Client: What surface of the target does this binder cover?

Consultant: The target is an elongation factor Tu-type domain-containing protein from Thermococcus. The 92-residue minibinder covers its helical N-terminal segment and a patch of loops and strands bearing aromatic and acidic side chains. Every structure and binding outcome here is computed, not measured.

Client: The target sequence is: MGLFDVFKKREKEVQIFSRKSVGKFKVEKTFKIFGKEVLVGEVIEGVIYPGYKIKGERAALIREIQRDRQEVDFALEYDKVALVLDGKLNPKVGEILEVYQS

The starting binder is: MFEILEQIDKAIQNNDEETLKIKLNELQDTIANDGGALHAFFKIIKKENPGLLEPAKEEVRKIVKAKKENDLEKALPAAKELIEILKKIAAQ

This is the structural model for those sequences.
Amino acid sequence: MGLFDVFKKREKEVQIFSRKSVGKFKVEKTFKIFGKEVLVGEVIEGVIYPGYKIKGERAALIREIQRDRQEVDFALEYDKVALVLDGKLNPKVGEILEVYQS
Amino acid sequence: MFEILEQIDKAIQNNDEETLKIKLNELQDTIANDGGALHAFFKIIKKENPGLLEPAKEEVRKIVKAKKENDLEKALPAAKELIEILKKIAAQ
Repeated sequence: MGLFDVFKKREKEVQIFSRKSVGKFKVEKTFKIFGKEVLVGEVIEGVIYPGYKIKGERAALIREIQRDRQEVDFALEYDKVALVLDGKLNPKVGEILEVYQS
Repeated sequence: MFEILEQIDKAIQNNDEETLKIKLNELQDTIANDGGALHAFFKIIKKENPGLLEPAKEEVRKIVKAKKENDLEKALPAAKELIEILKKIAAQ
């Protein structure tokens, strides 16, 4: 019996409930800058990187991630970020979008 | 993640450098590729001791940065700190 057995059991239970994706993003607001759609919101699951695809009814490439008005190499769960997209999703505010490694 | 961190802890205790490197790479790969595992990890920490969530996030961020830099030596101190966070939760 290992030190972390309780955590392992709880982890298994949570993972059965989770779907396969590398991350999820909740949209809080949207706008456009220089013709590119920007999604502002929160990473609610996983790690998100530039070059990954974010999907609603359509998919778009994540061109850039900004956190605290600085470009970052990734966004971690519970980070509030802006995703600059290459493509158009037109998501609803409050929509949860799945993120995939291209 | 919990099993991998336990195996890292044991490898440290046993001075098993080969296993340690293997498990640190597995930890980094899980964080990068298995959003469900990372979510379960954070959700359990948040439920058990919400004050430890932000410290845990910071250490995971260091591990992600170490993967980008291809520097396992920077990942190890962050993994040790995650292990200590889990030990604090287990002891409460």

Does the first trial, D9V, compromise binding relative to the start?

Consultant: No, predicted binding is about equal. In helix 1, D9 has no steady partner, while valine reaches target L3. Binder E3 gains a salt bridge to target K8, but binder E6 leaves target F4, so the changes may cancel. The start remains the current lead.

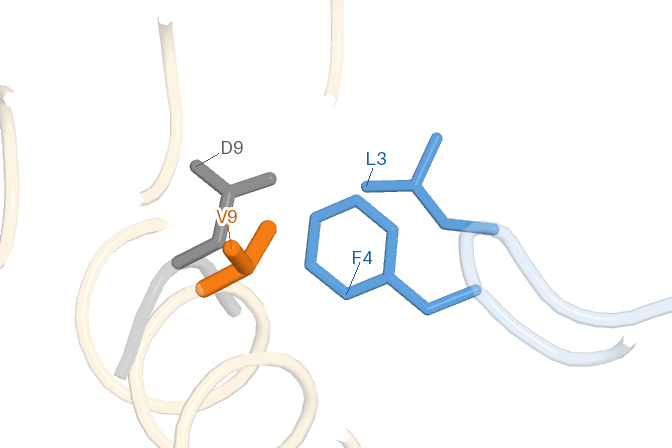
D9V beside target L3 and F4, with the old side chain gray, the new one orange and target residues blue. The close-ups each come from a single predicted structure, whose polar contacts are dashed; the discussion ignores those that don't recur across predictions.

Client: What is the net effect of A32T with K68I?

Consultant: A predicted gain, and both carry forward. Position 68 in helix 4 trades contact with target D73 for packing against Y49 and F74, rings that suit isoleucine. Position 32 in helix 2 still only grazes the target, and binder G35 gains a backbone hydrogen bond to target S21. Neither mutation is tested alone.

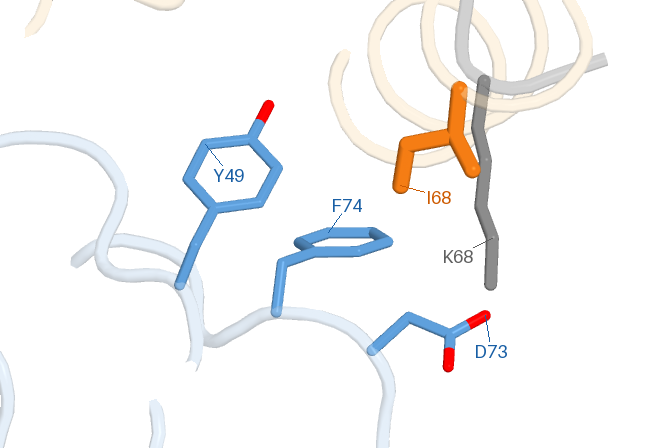
K68I with target Y49, D73 and F74.

Client: Your verdict on L38K with R61V?

Consultant: Highly detrimental in the prediction. L38 in helix 3 rests on target G46, while R61 in helix 4 lies against target F74 and L76 and pairs with D79. The variant cannot be placed reliably, so losing those interactions is only a possible explanation.

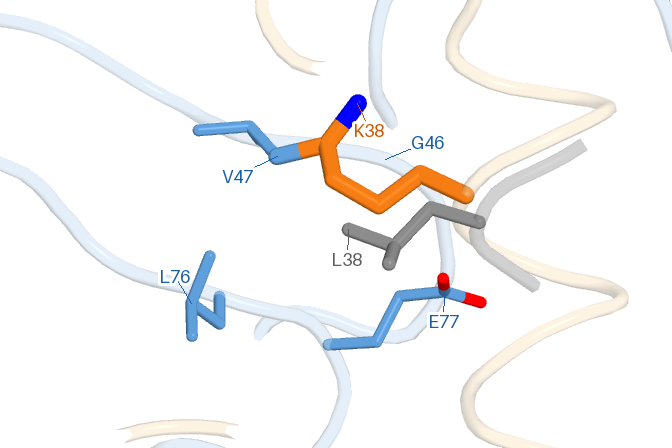
L38K with target G46, V47, L76 and E77.

Client: How would binding shift if the binder took on I44V?

Consultant: It is expected to stay much the same, so isoleucine stays. Shortening this helix 3 side chain keeps contact with target R10 but gives up F7 and E11, apparently at little cost.

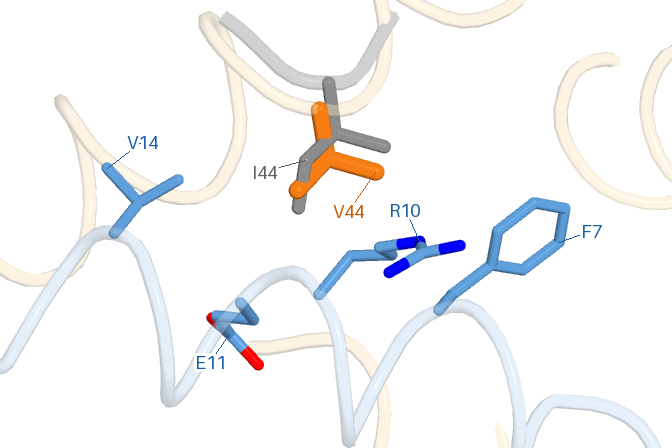
I44V with target F7, R10, E11 and V14.

Client: How should K46F with V64K rank against the current lead?

Consultant: Far below it in predicted binding. K46 in helix 3 only brushes target Y78, whereas V64 in helix 4 nestles against target V47, Y49 and F74. A charge may be unwelcome on that hydrophobic patch, but the variant has no dependable bound structure and either mutation could contribute.

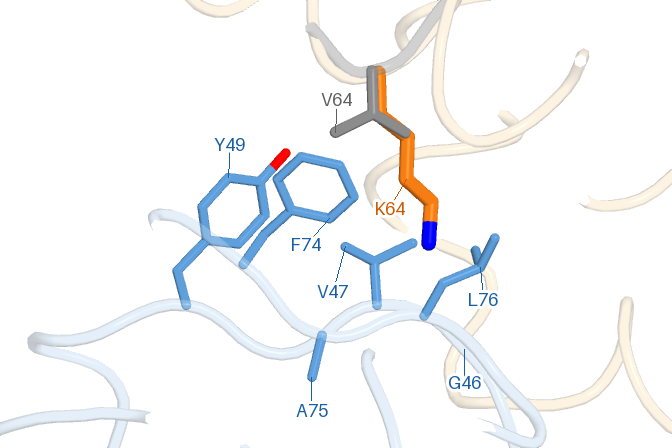
V64K laid onto the earlier design's pose, with target V47, Y49 and F74.

Client: Does K57R compromise binding?

Consultant: No, it is a predicted improvement and joins the current lead. In helix 4, both residues lie against target L76 and Y78, hydrogen-bond to the E77 backbone and form a salt bridge with D79. The contacts don't explain the gain, though arginine's broad, flat charged group may fit these partners better.

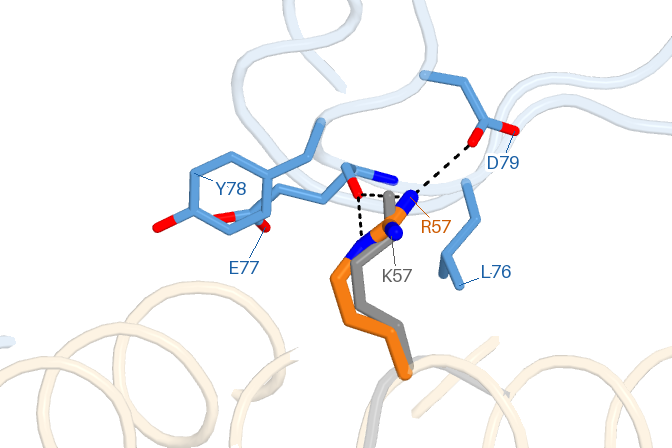
K57R with target L76, E77, Y78 and D79.

Client: What is the net effect of E6Q?

Consultant: Essentially none is predicted, so E6 stays. In helix 1, glutamine keeps contact with target F4 and removes a like-charge pairing with D5. However, the salt bridge to target K8 becomes a hydrogen bond, and a bond to the L3 backbone disappears. These effects plausibly balance.

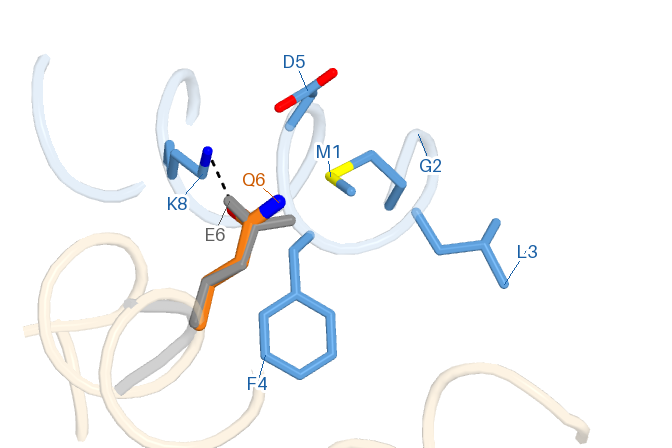
E6Q with target L3, F4, D5 and K8.

Client: Verdict on L53F with R57K?

Consultant: Detrimental, as modelled. Position 53 in helix 4 touches target Y78 either way, and lysine keeps arginine's partners. Elsewhere, binder H39 loses its hydrogen bond to the backbone of target I44, and binder V64 loses target Y49. Undoing K57R probably contributes, leaving the effect of L53F unclear.

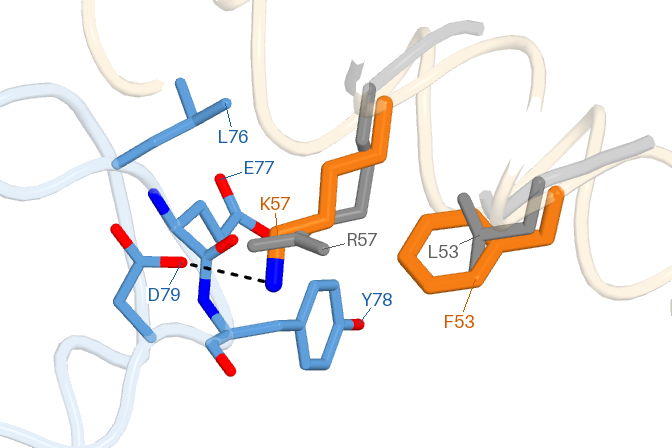
R57K and L53F with target L76, E77, Y78 and D79.

Client: How would binding shift with D34N?

Consultant: Probably not at all, by the prediction, and D34 stays. Either residue in this binder loop merely skims target Q15, so the charge seems to matter little.

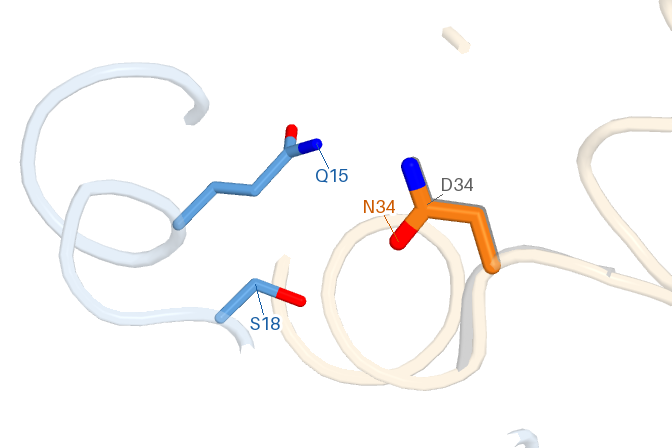
D34N with target Q15 and S18.

Client: Where should F42N rank?

Consultant: Below the current lead in predicted binding. The F42 ring in helix 3 covers target L76 and E77, while asparagine touches Y78 instead. Binder V64 also loses target V47 and Y49. A small polar side chain probably cannot replace the ring's broad packing surface.

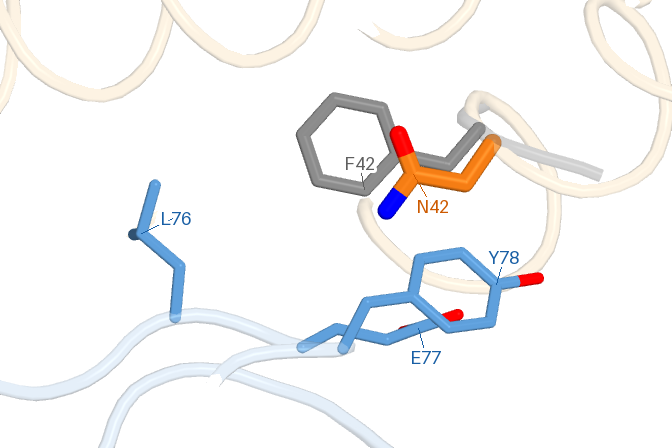
F42N with target L76, E77 and Y78.

Client: Does G35I with R57K compromise binding?

Consultant: Yes, severely, according to the prediction. G35 in helix 3 lightly touches target S21, V22, E45 and G46, while isoleucine presses against V22. Lysine retains arginine's partners, but binder H39 again loses its bond to target I44. Crowding at position 35 may add to the cost of giving up arginine.

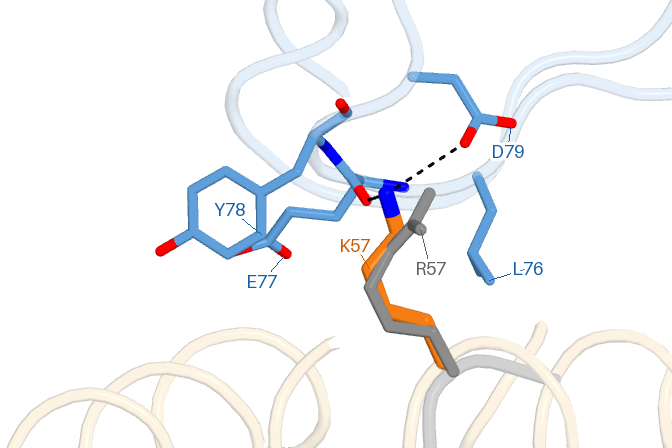
R57K with target L76, E77, Y78 and D79.

Client: What is the net effect of L38H with L86M?

Consultant: A large predicted loss. Histidine keeps leucine's contact with target G46, hydrogen-bonds to its backbone and reaches V47. Position 86 in helix 5 meets target F4 either way. These contacts don't explain the loss. Burying a polar ring might be costly, but neither mutation is isolated.

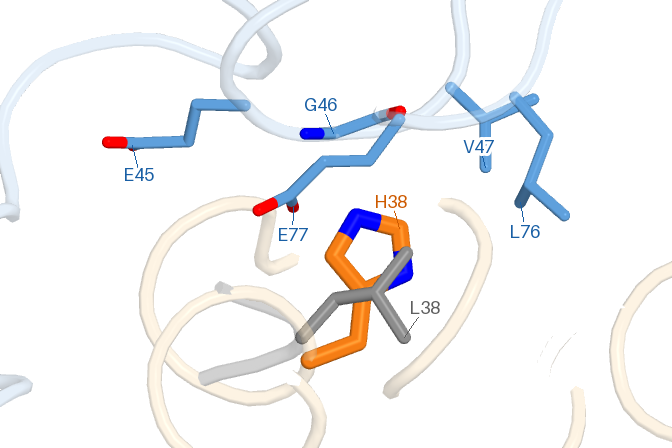
L38H with target E45, G46, V47, L76 and E77.

Client: Verdict on G35K with R57E?

Consultant: Strongly detrimental to modelled binding. Lysine spreads across target S21 through K24 and E45, where glycine made little contact. Glutamate at 57 keeps only target Y78, losing L76, the E77 backbone bond and the D79 salt bridge. Repulsion from that acidic patch is plausible, as is crowding at 35.

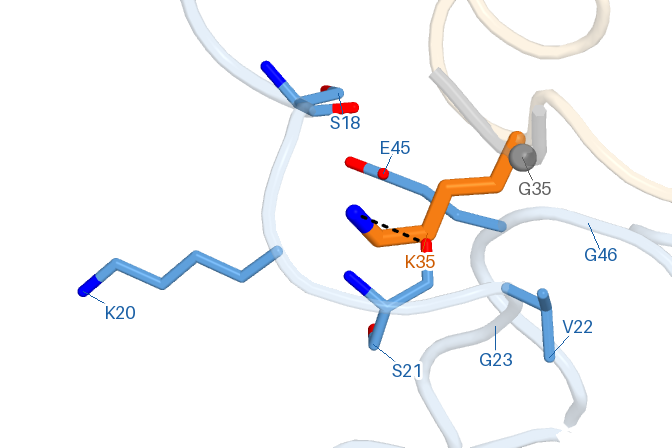
G35K with target S21, V22, G23 and E45.

Client: How would binding shift with R57F and K87R?

Consultant: It is predicted to weaken greatly. Phenylalanine still lies against target L76 and Y78 but cannot make arginine's polar bonds to E77 and D79. In helix 5, position 87 goes from packing against target L3 to scarcely reaching it. Packing alone may be insufficient at 57, though K87R could share the blame.

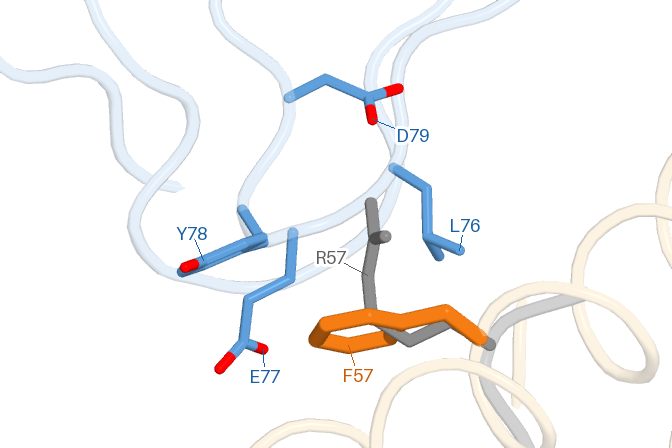
R57F with target L76, E77, Y78 and D79.

Client: How should L38F rank?

Consultant: Below the current lead, as computed. Leucine rests on target G46, and phenylalanine also reaches V47, L76 and E77, while binder V64 loses target V47. The ring may disturb neighbouring packing, so touching more of the target need not help.

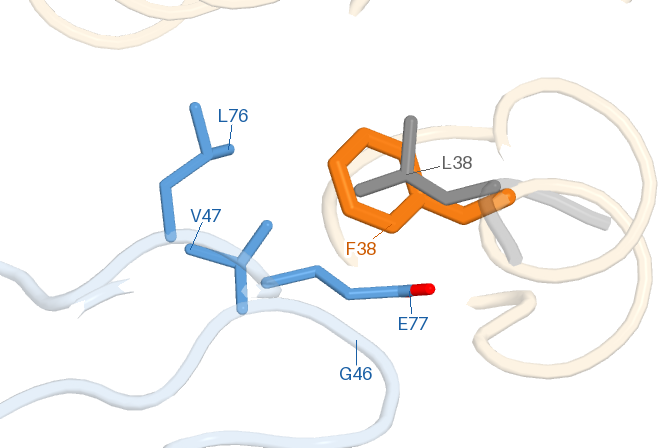
L38F with target G46, V47, L76 and E77.

Client: Does F2Q with T32A compromise binding?

Consultant: No, predicted binding improves, and both are kept. In helix 1, F2 contacts target F7 and E11. Glutamine instead hydrogen-bonds to the backbones of target F4 and F7 and lies against F4, F7 and K8. Position 32 returns to alanine, loosening its contact with target Y49, while binder L86 gains target F7. An amide suits exposed backbone, but this trial cannot divide the credit.

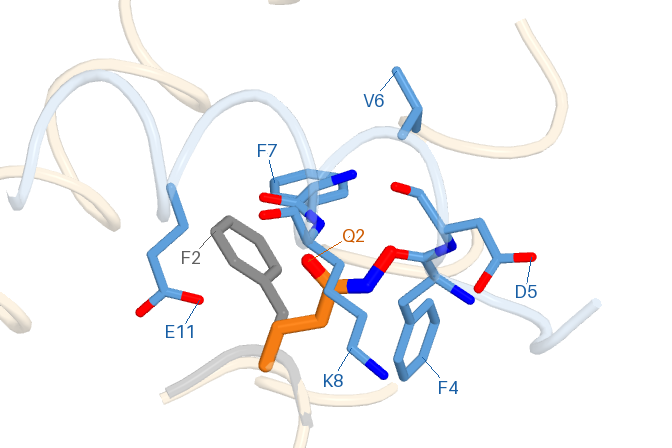
F2Q with target F4, F7, K8 and E11.

Client: Which design ranks best overall?

Consultant: The one carrying F2Q, K57R and K68I. Its predicted binding is far better than the start's, and its interface is modelled with confidence. Its sequence is: MQEILEQIDKAIQNNDEETLKIKLNELQDTIANDGGALHAFFKIIKKENPGLLEPAREEVRKIVKAKIENDLEKALPAAKELIEILKKIAAQ

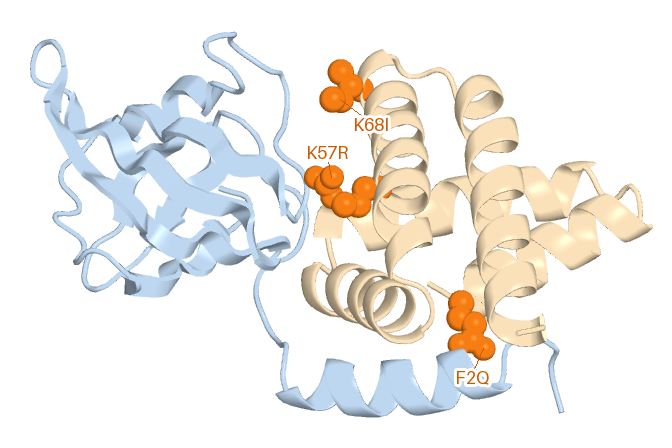
The final complex, with the target pale blue, the binder pale orange and the side chains changed by F2Q, K57R and K68I as orange spheres.

Client: What does this target want from a binder?

Consultant: The predictions favor arginine at binder position 57, combining packing on target L76 and Y78 with polar bonds to E77 and D79. Binder R61 also pairs with target D79. They favor hydrophobic side chains nearby: leucine at 38 over target G46, phenylalanine at 42 over target L76, and probably valine at 64 and isoleucine at 68 against target Y49 and F74. At the target's N-terminal segment, the best design offers glutamine at 2 to the backbone, with binder I44, L86 and I89 around target F7.

They disfavor a larger ring at 38 and a small polar residue at 42. Less certainly, because those mutations come in pairs, they argue against bulk at 35, charge at 38 or 64, and acidic or aromatic residues at 57. The substitutions tried at binder positions 6, 9, 34 and 44 make little predicted difference.